Side-chain swaps in a minibinder against a resolvase

The starting design was a 63-residue minibinder, two helices joined by a loop, modelled against a mostly helical surface of a resolvase from Amphritea balenae (possibly just one domain of it).

Target sequence: MRLGMTDIAYLRVPPVEQDVAPQLEVIGQQMKRTFIDKCRSGHTDRPALRKLRAYVRKGDVLHVSAIDRLARNLYDLRDLVREFNSKGVTVQFHNEGLTFNPADREGSGKMLKLVEALTGFEKALVKEKQSEGIEKAKERNAYKGRKPTHSVERIQAALDRNDGNKTAAARELGVSYRTILRTCQKAGID

Starting binder: PTLIEMLERRLEAVKHAKVIVFVMIWFDPDEENEELWSEFDDLEDEIEMLEERIEELKEEEAQ

Computed backbone of the complex, before any changes:
Amino acid sequence: MRLGMTDIAYLRVPPVEQDVAPQLEVIGQQMKRTFIDKCRSGHTDRPALRKLRAYVRKGDVLHVSAIDRLARNLYDLRDLVREFNSKGVTVQFHNEGLTFNPADREGSGKMLKLVEALTGFEKALVKEKQSEGIEKAKERNAYKGRKPTHSVERIQAALDRNDGNKTAAARELGVSYRTILRTCQKAGID
Amino acid sequence: PTLIEMLERRLEAVKHAKVIVFVMIWFDPDEENEELWSEFDDLEDEIEMLEERIEELKEEEAQ
């Protein structure tokens, strides 16, 4: 019986490109269900992704045409893959030829392929921002040159919410890990 | 090679090194490996510096 093994697709199309057919062609097989968000690569409000995260079950396979269709940045990618794998869901990125199986524990051969894929992923994010004109608009109105300054109280609260995990606190606050370390060092927090 | 071309080559190399360190973090059993995260942050800081410097030089040439 193949019950409980469901092929599910996630697609993201930027506002200037409405055609999902190229991503479906890359995936190249029938899907039980397809979730589609229409948004820019960096956009955080992804209702179809939120529904997908609630829909998946152990044994499902999530198909994505490319990493930059699913993840907004490196942190987001790692978190999403870990979340799906923790639910028993396999994640397959077709353009990159990468599969993240819940049971996969091998490191060395996958590490090289992952480096190549992530290098391409970051370049694809830049290209999408440039094609939409976002790069220039953001440089004029962005936080560029303004790094978030967080009070000791805000960083301590994030550490408390994350059980002392500095990496998780950094992700929650949207700051670098070094910012957490510097603030802890200055405040005498171990 | 021009100064801009030299800086662009350095930027590409640092971006690649950042990805390598991130993959090392991904497979490291210690999610709070301070040495790896510090290296990652140093590489991100260098990327920002290089991008700003390249942008400045390109704007100067355009004037």
């Amino acid at each position: 019986m193949r019950l409980g093994m469901t092929d599910i697709a996630y697609l993201r199309v930027p506002p200037v490109e409405q055609d999902v057919a190229p991503q479906l062609e890359v995936i190249g097989q029938q899907m039980k269900r397809t979730f589609i968000d229409k948004c820019r690569s960096g956009h955080t409000d992804r209702p179809a992704l939120r529904k997908l995260r609630a829909y998946v079950r152990k044994g499902d396979v999530l198909h994505v045409s490319a990493i930059d269709r699913l993840a907004r940045n490196l942190y987001d990618l790692r978190d999403l893959v870990r979340e799906f794998n923790s639910k028993g869901v396999t994640v397959q990125f077709h353009n990159e030829g990468l599969t993240f199986n819940p049971a996969d524990r091998e490191g060395s051969g996958k590490m090289l392929k992952l480096v190549e894929a992530l290098t391409g992923f970051e370049k694809a994010l830049v290209k999408e921002k440039q094609s939409e004109g976002i790069e220039k608009a953001k440089e004029r109105n962005a936080y560029k040159g303004r790094k978030p300054t967080h009070s000791v109280e805000r960083i301590q609260a994030a550490l408390d919410r994350n059980d002392g995990n500095k990496t998780a606190a950094a992700r929650e606050l949207g700051v670098s890990y070094r910012t957490i370390l510097r603030t802890c060092q200055k405040a005498g927090i171990d | 090679p021009t100064l801009i071309e030299m800086l662009e080559r350095r930027l590409e190399a640092v971006k690649h090194a950042k990805v390598i360190v991130f993959v090392m973090i991904w497979f490291d059993p210690d999610e709070e490996n301070e040495e790896l995260w510090s290296e990652f942050d140093d590489l991100e800081d260098e990327i920002e510096m290089l991008e700003e410097r390249i942008e400045e030089l390109k704007e100067e040439e355009a004037q």

The binder's first helix laid V19, I20, F22, V23, W26 and F27 against a hydrophobic stretch of the target that included L74, M111, L114, V115 and L118. From the second helix, W37 and F40 rested on target Y75. Salt bridges joined binder K18, E31, D42 and D45 to target E122, R82, R178 and R182, respectively. All structures and binding changes here were computed from predicted interfaces, and none was measured.

The first mutant combined W26D and E48W, and it ranked far lower than the start. No reliable binding position emerged. Binder W26 had sat among target L77, R78, V81, F100 and L114, whereas E48 only grazed target K147. Putting a small, charged aspartate in that greasy pocket was the likelier cause, though the swaps were not separated.

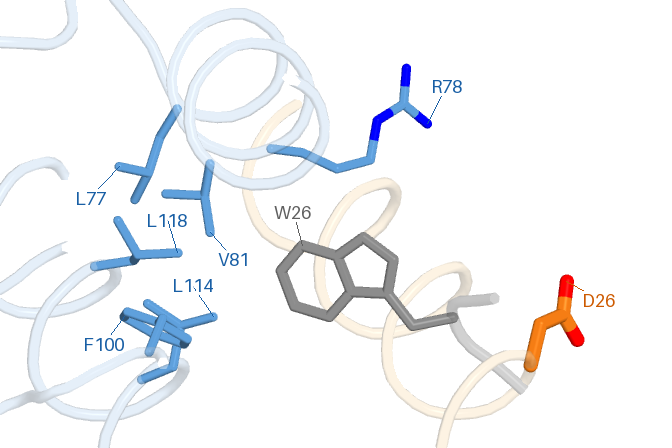
W26D beside target L77, R78, V81, F100 and L114, with the old side chain gray, the new one orange and target residues blue. Each close-up shows one of several predicted models, with close polar atoms joined by dashes; the discussion ignores those that don't recur across predictions.

With V23I and M24Y, the modelled interaction got weaker. The isoleucine kept the valine's contacts with target M111, L114 and V115 and added L118, while position 24 hardly met the target either way. But the binder shifted, parting its W26 from target L114, F27 from M111 and D42 from R178. Extra bulk may have nudged the helix out of place.

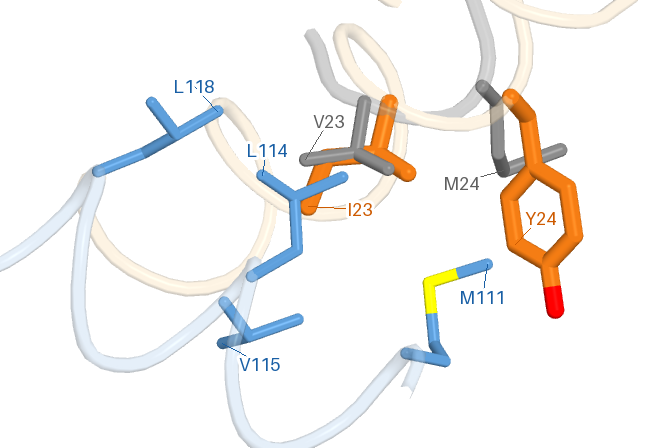
V23I and M24Y with target M111, L114, V115 and L118.

F40Y with E44M came out ahead in the prediction. The binder moved, and the tyrosine only brushed target L74, where the phenylalanine had leaned on L74 and Y75. The glutamate at 44 had contributed little, but methionine settled against target V175 and S176, a plausible gain for a flexible, nonpolar side chain. Binder D42 and D45 lost their salt bridges, while E48 now hydrogen-bonded to target S176 and T179. Both swaps were carried forward.

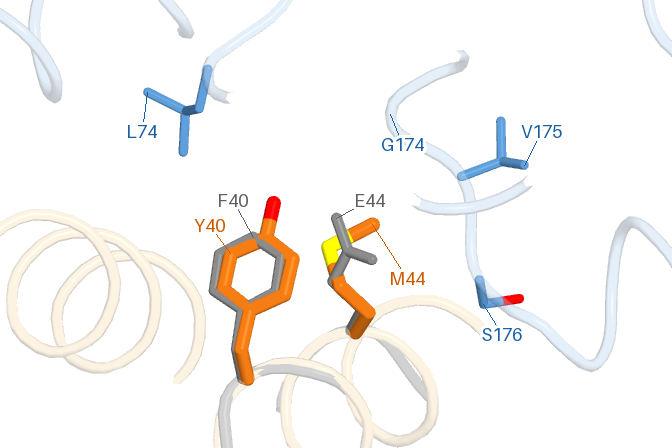
E44M and F40Y near target L74, V175 and S176, with the old binder laid onto the new pose.

V19R and F27I together were predicted to be severely damaging, and the model could not place the binder with confidence. Binder V19 had touched target V115 and L118, and F27 had covered M111 and L114. Arginine brought a charge to that nonpolar surface while isoleucine removed an aromatic ring, so both may have cost something.

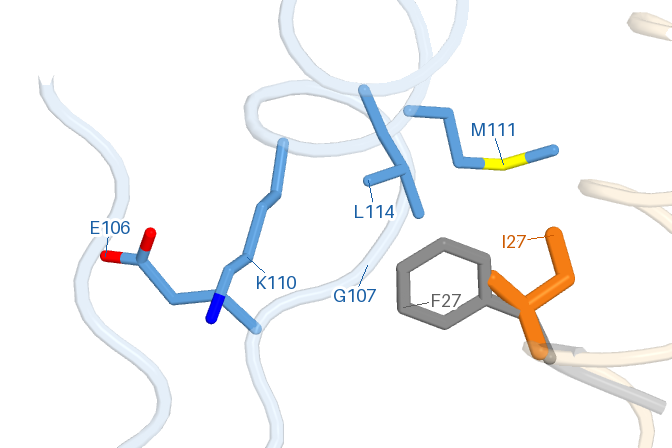
F27I near target K110, M111 and L114, with the mutant laid onto the earlier design's pose.

W26D and E48W were then tried on the best design so far, and the pair ranked far lower here too, with no dependable pose. Besides pulling the tryptophan from its pocket, the swaps now removed binder E48's hydrogen bonds to target S176 and T179 and its salt bridge with R182. A bulky indole would be a poor substitute in so polar a spot.

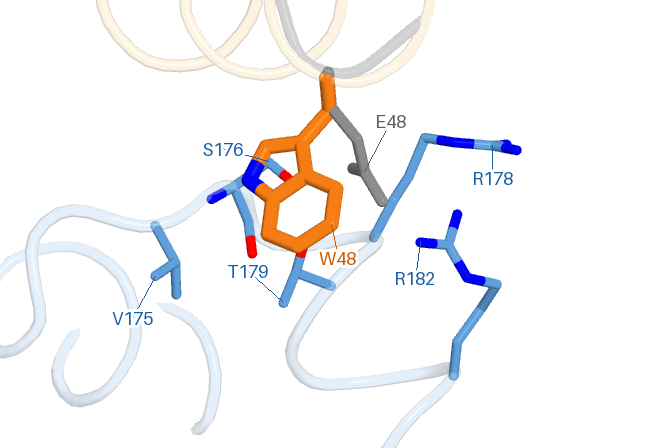
E48W among target S176, R178, T179 and R182, with the mutant laid onto the earlier design's pose.

The modelled interface improved with V19I and I25E. One carbon larger than valine, binder I19 kept target V115 and L118 and also reached T119. Position 25 had scarcely been involved, but as glutamate it lay against target Y75, hydrogen-bonded to it and formed a salt bridge with R171. In the binder's loop, E32 also paired with R171, and E31 switched its salt bridge from R82 to R105. Either swap could have supplied the gain, and this mutant became the best design so far.

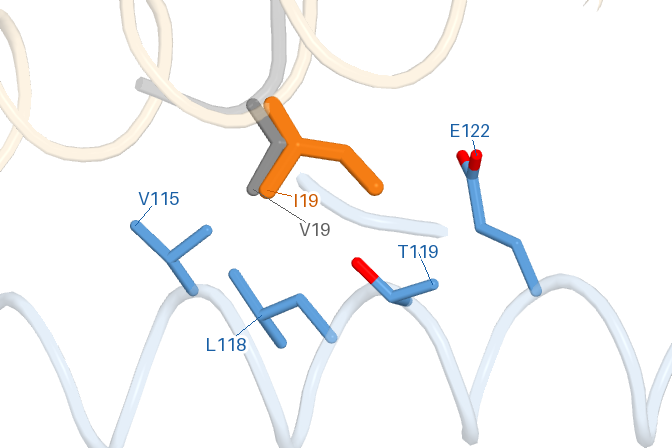
V19I with target V115, L118, T119 and E122.

E25Q plus E59D was predicted to be tolerated, with no real gain, and was not kept. Glutamine preserved the contact and hydrogen bond with target Y75 but gave up the salt bridge to R171, suggesting that the negative charge was dispensable. Binder position 59 had no lasting partner in either form.

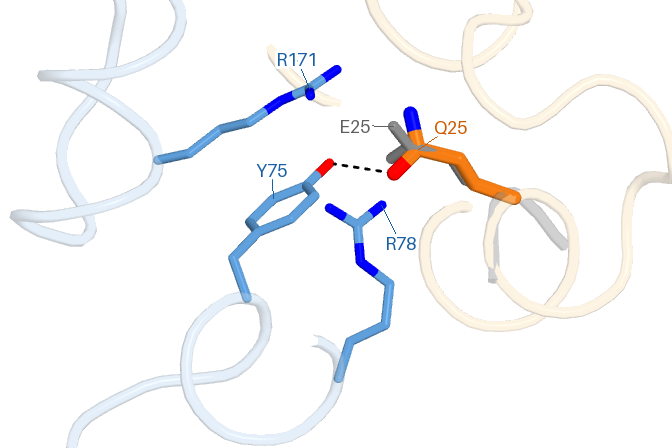
E25Q beside target Y75, R78 and R171.

The mutant carrying F27I and W37P fell behind in the prediction. Isoleucine touched target G107 and M111 but let go of L114. Proline kept none of the tryptophan's contacts with target Y75, T167 and R171, and may have distorted the second helix. Binder E25 also lost Y75 and R171. Since this mutant still found a pose, F27I alone may not explain the earlier collapse alongside V19R.

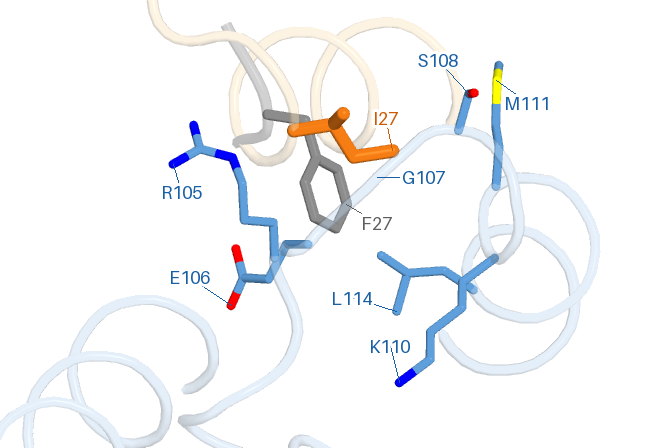
F27I with target G107, K110, M111 and L114.

K18R and E32D left the ranking about level, so neither was retained. Arginine, positive like lysine, maintained the salt bridge to target E122. The shorter aspartate no longer reached target R171, and binder E31 lost R82 and R105, while D45 gained a salt bridge to R178. These charged pairs seemed able to trade off at little cost.

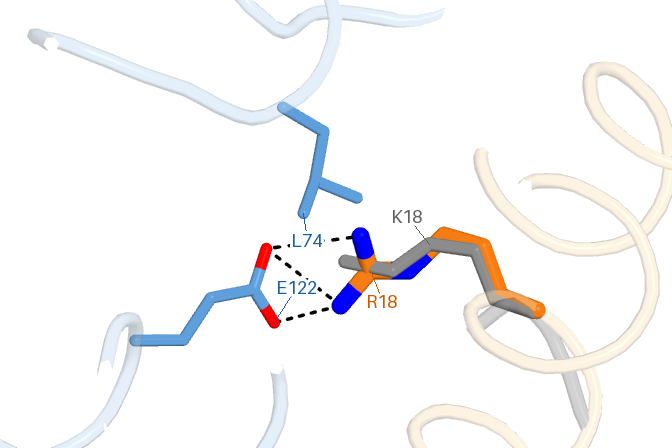
K18R near target L74 and E122.

Swapping in I20V and E52M made no appreciable difference to the modelled interaction, and the best design so far stood. Valine still met target V115, so the isoleucine's extra carbon appeared unnecessary. Neither glutamate nor methionine at binder position 52 held on to the target.

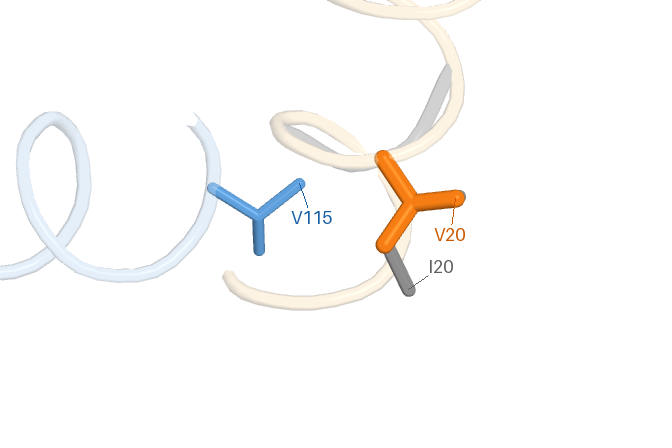
I20V next to target V115.

E25R with F27I ranked far lower and yielded no trustworthy placement. Binder E25 had engaged target Y75 and R171, and an arginine there would face another positive charge. Glutamine had suggested that losing the negative charge was acceptable, but reversing it may not be. The simultaneous loss of the F27 ring from target M111 and L114 kept that an inference.

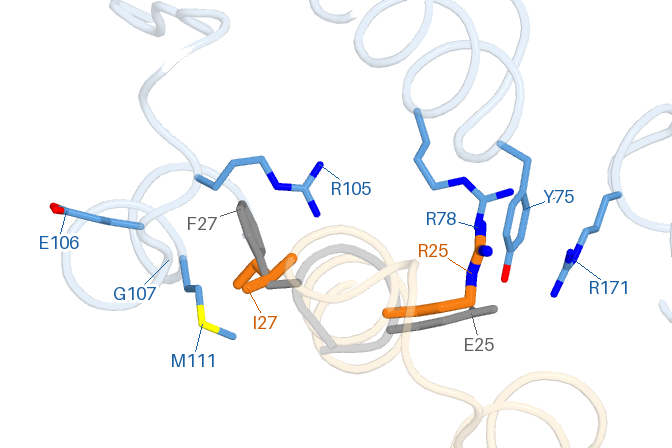
F27I and E25R near target Y75, M111 and R171, with the mutant laid onto the earlier design's pose.

The prediction for I19F and W26Y was also heavily damaging, with the binder's position left uncertain. Phenylalanine may have been too large where I19 met target V115, L118 and T119. Tyrosine, smaller than tryptophan and tipped with a hydroxyl, may have filled the pocket by target L77, V81, F100 and L114 poorly. Keeping both positions aromatic or hydrophobic was evidently not enough.

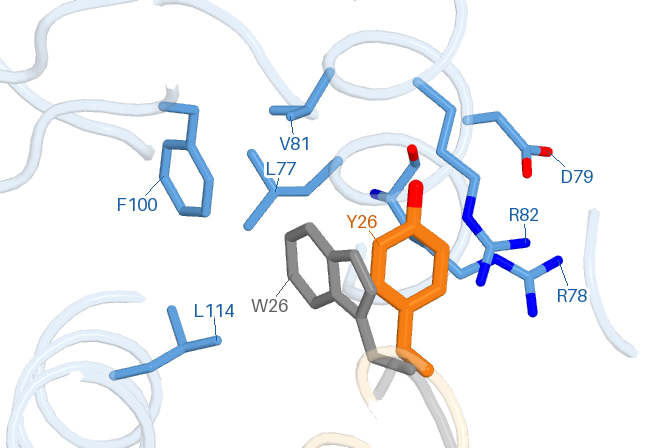
W26Y among target L77, V81, F100 and L114, with the mutant laid onto the earlier design's pose.

Under F27L and E31G, the modelled interface deteriorated sharply. Leucine still touched target M111 and L114 and added G107, so its contacts did not explain the drop. Glycine gave up the glutamate's contacts with target R82 and R105, although these had been lost harmlessly before. Binder E25 also came away from target Y75 and R171, perhaps because a more flexible loop or the missing ring changed how the helix sat.

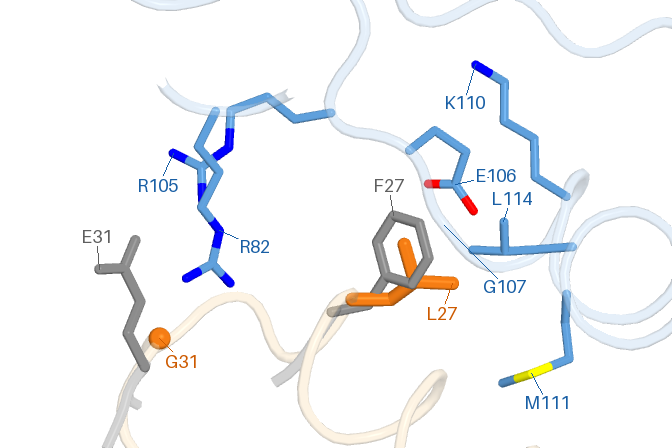
F27L and E31G with target R82, R105, M111 and L114.

H16N and E59Q were tolerated in the prediction but offered no reason to keep them. Binder H16 had only skimmed target V115 and T119, and asparagine stayed just as marginal. Position 59 again made no persistent contact.

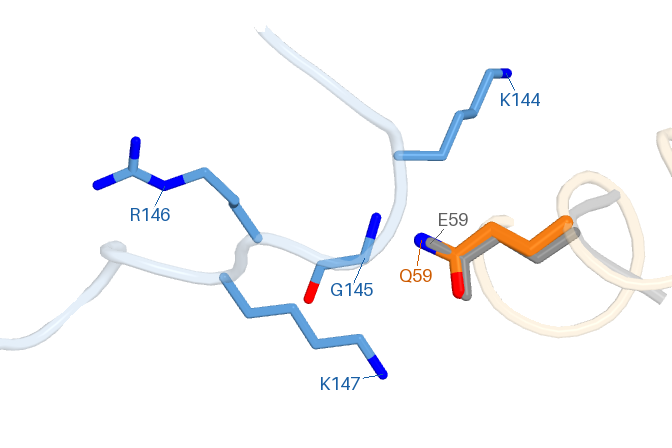
E59Q near target K144, R146 and K147.

A mutant with E12S and E52L ranked about the same as the best design so far, which stayed in place. Serine dropped a faint contact with target K123, and leucine at 52 found no steady partner. Binder E31 and E32 lost their salt bridges while D45 gained one, again with little net effect.

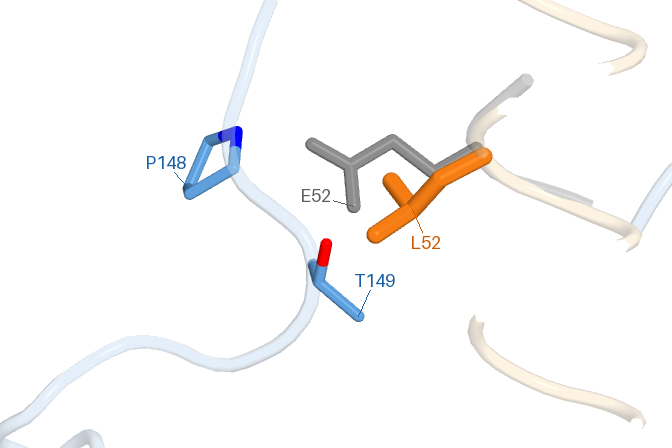
E52L near target P148 and T149.

I20W together with E25Q came out even in the prediction and was not adopted. Tryptophan kept target V115 and extended to L112, so binder position 20 apparently had room to spare. Glutamine once more held the hydrogen bond to target Y75 without the R171 salt bridge.

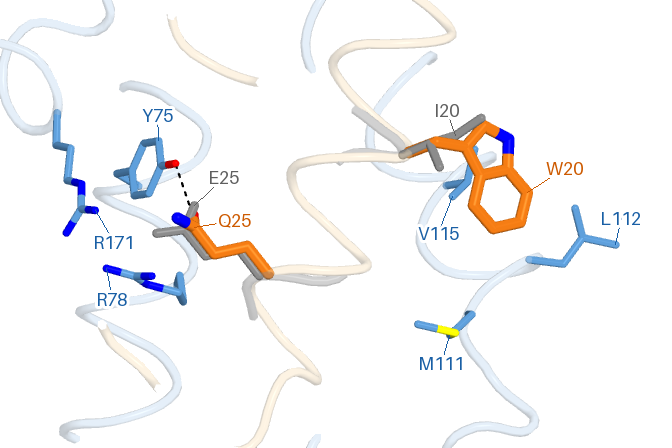
E25Q and I20W with target Y75, L112, V115 and R171.

I19V and Y40F, both returns to starting residues, made the modelled interaction weaker. Valine lost target T119, while phenylalanine touched L74 in addition to Y75. Binder E25, though unchanged, lost Y75 and R171. This suggested that at least one of I19 and Y40 helped hold the arrangement in which E25 reached its partners.

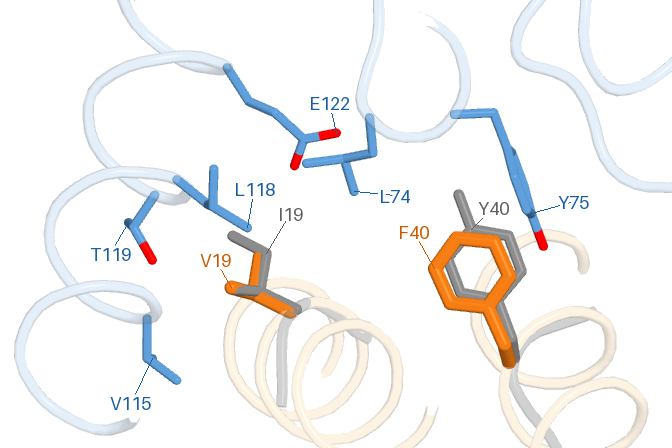
I19V and Y40F with target L74, Y75, V115, L118 and T119.

The best design overall carried V19I, I25E, F40Y and E44M. It ranked far higher than the start, and its interface was predicted with confidence.

Final binder: PTLIEMLERRLEAVKHAKIIVFVMEWFDPDEENEELWSEYDDLMDEIEMLEERIEELKEEEAQ

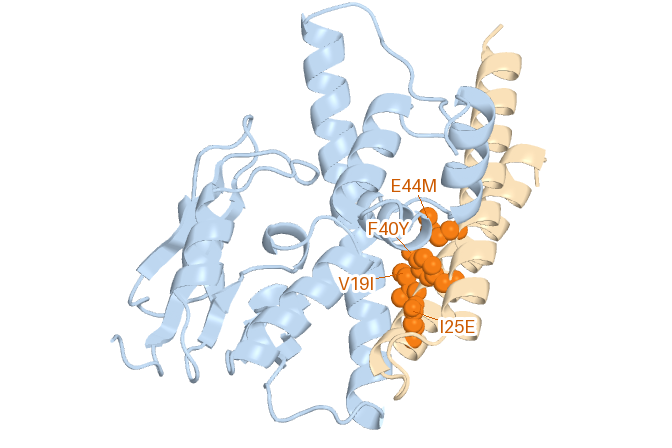
The final complex, with the target pale blue, the binder pale orange and side chains that differ from the start as orange spheres.

For this target, the predictions favor a closely fitted hydrophobic face on the binder's first helix. That means tryptophan at 26 in the pocket by target L77, V81, F100 and L114, phenylalanine at 27 over M111 and L114, isoleucine at 19 against V115, L118 and T119, and F22 and V23 between them. Every mutant that altered 26 or 27 ranked lower, though always with a second swap present.

Next to that face, the predictions favor glutamate or glutamine at binder position 25 to hydrogen-bond with target Y75, with W37 and Y40 resting on the same tyrosine. Farther along, the best design set methionine at 44 against target V175 and S176, and glutamate at 48 to hydrogen-bond with S176 and T179. Binder position 20 accepted both small and large hydrophobic residues, 18 took either lysine or arginine, and 12, 16, 52 and 59 seemed to matter little, as did any single salt bridge from the loop.

The swaps to avoid, as far as paired changes can show, are charge or a large ring at 19, smaller residues at 26 or 27, arginine at 25, added bulk at 23 and 24, glycine at 31, proline at 37 and tryptophan at 48.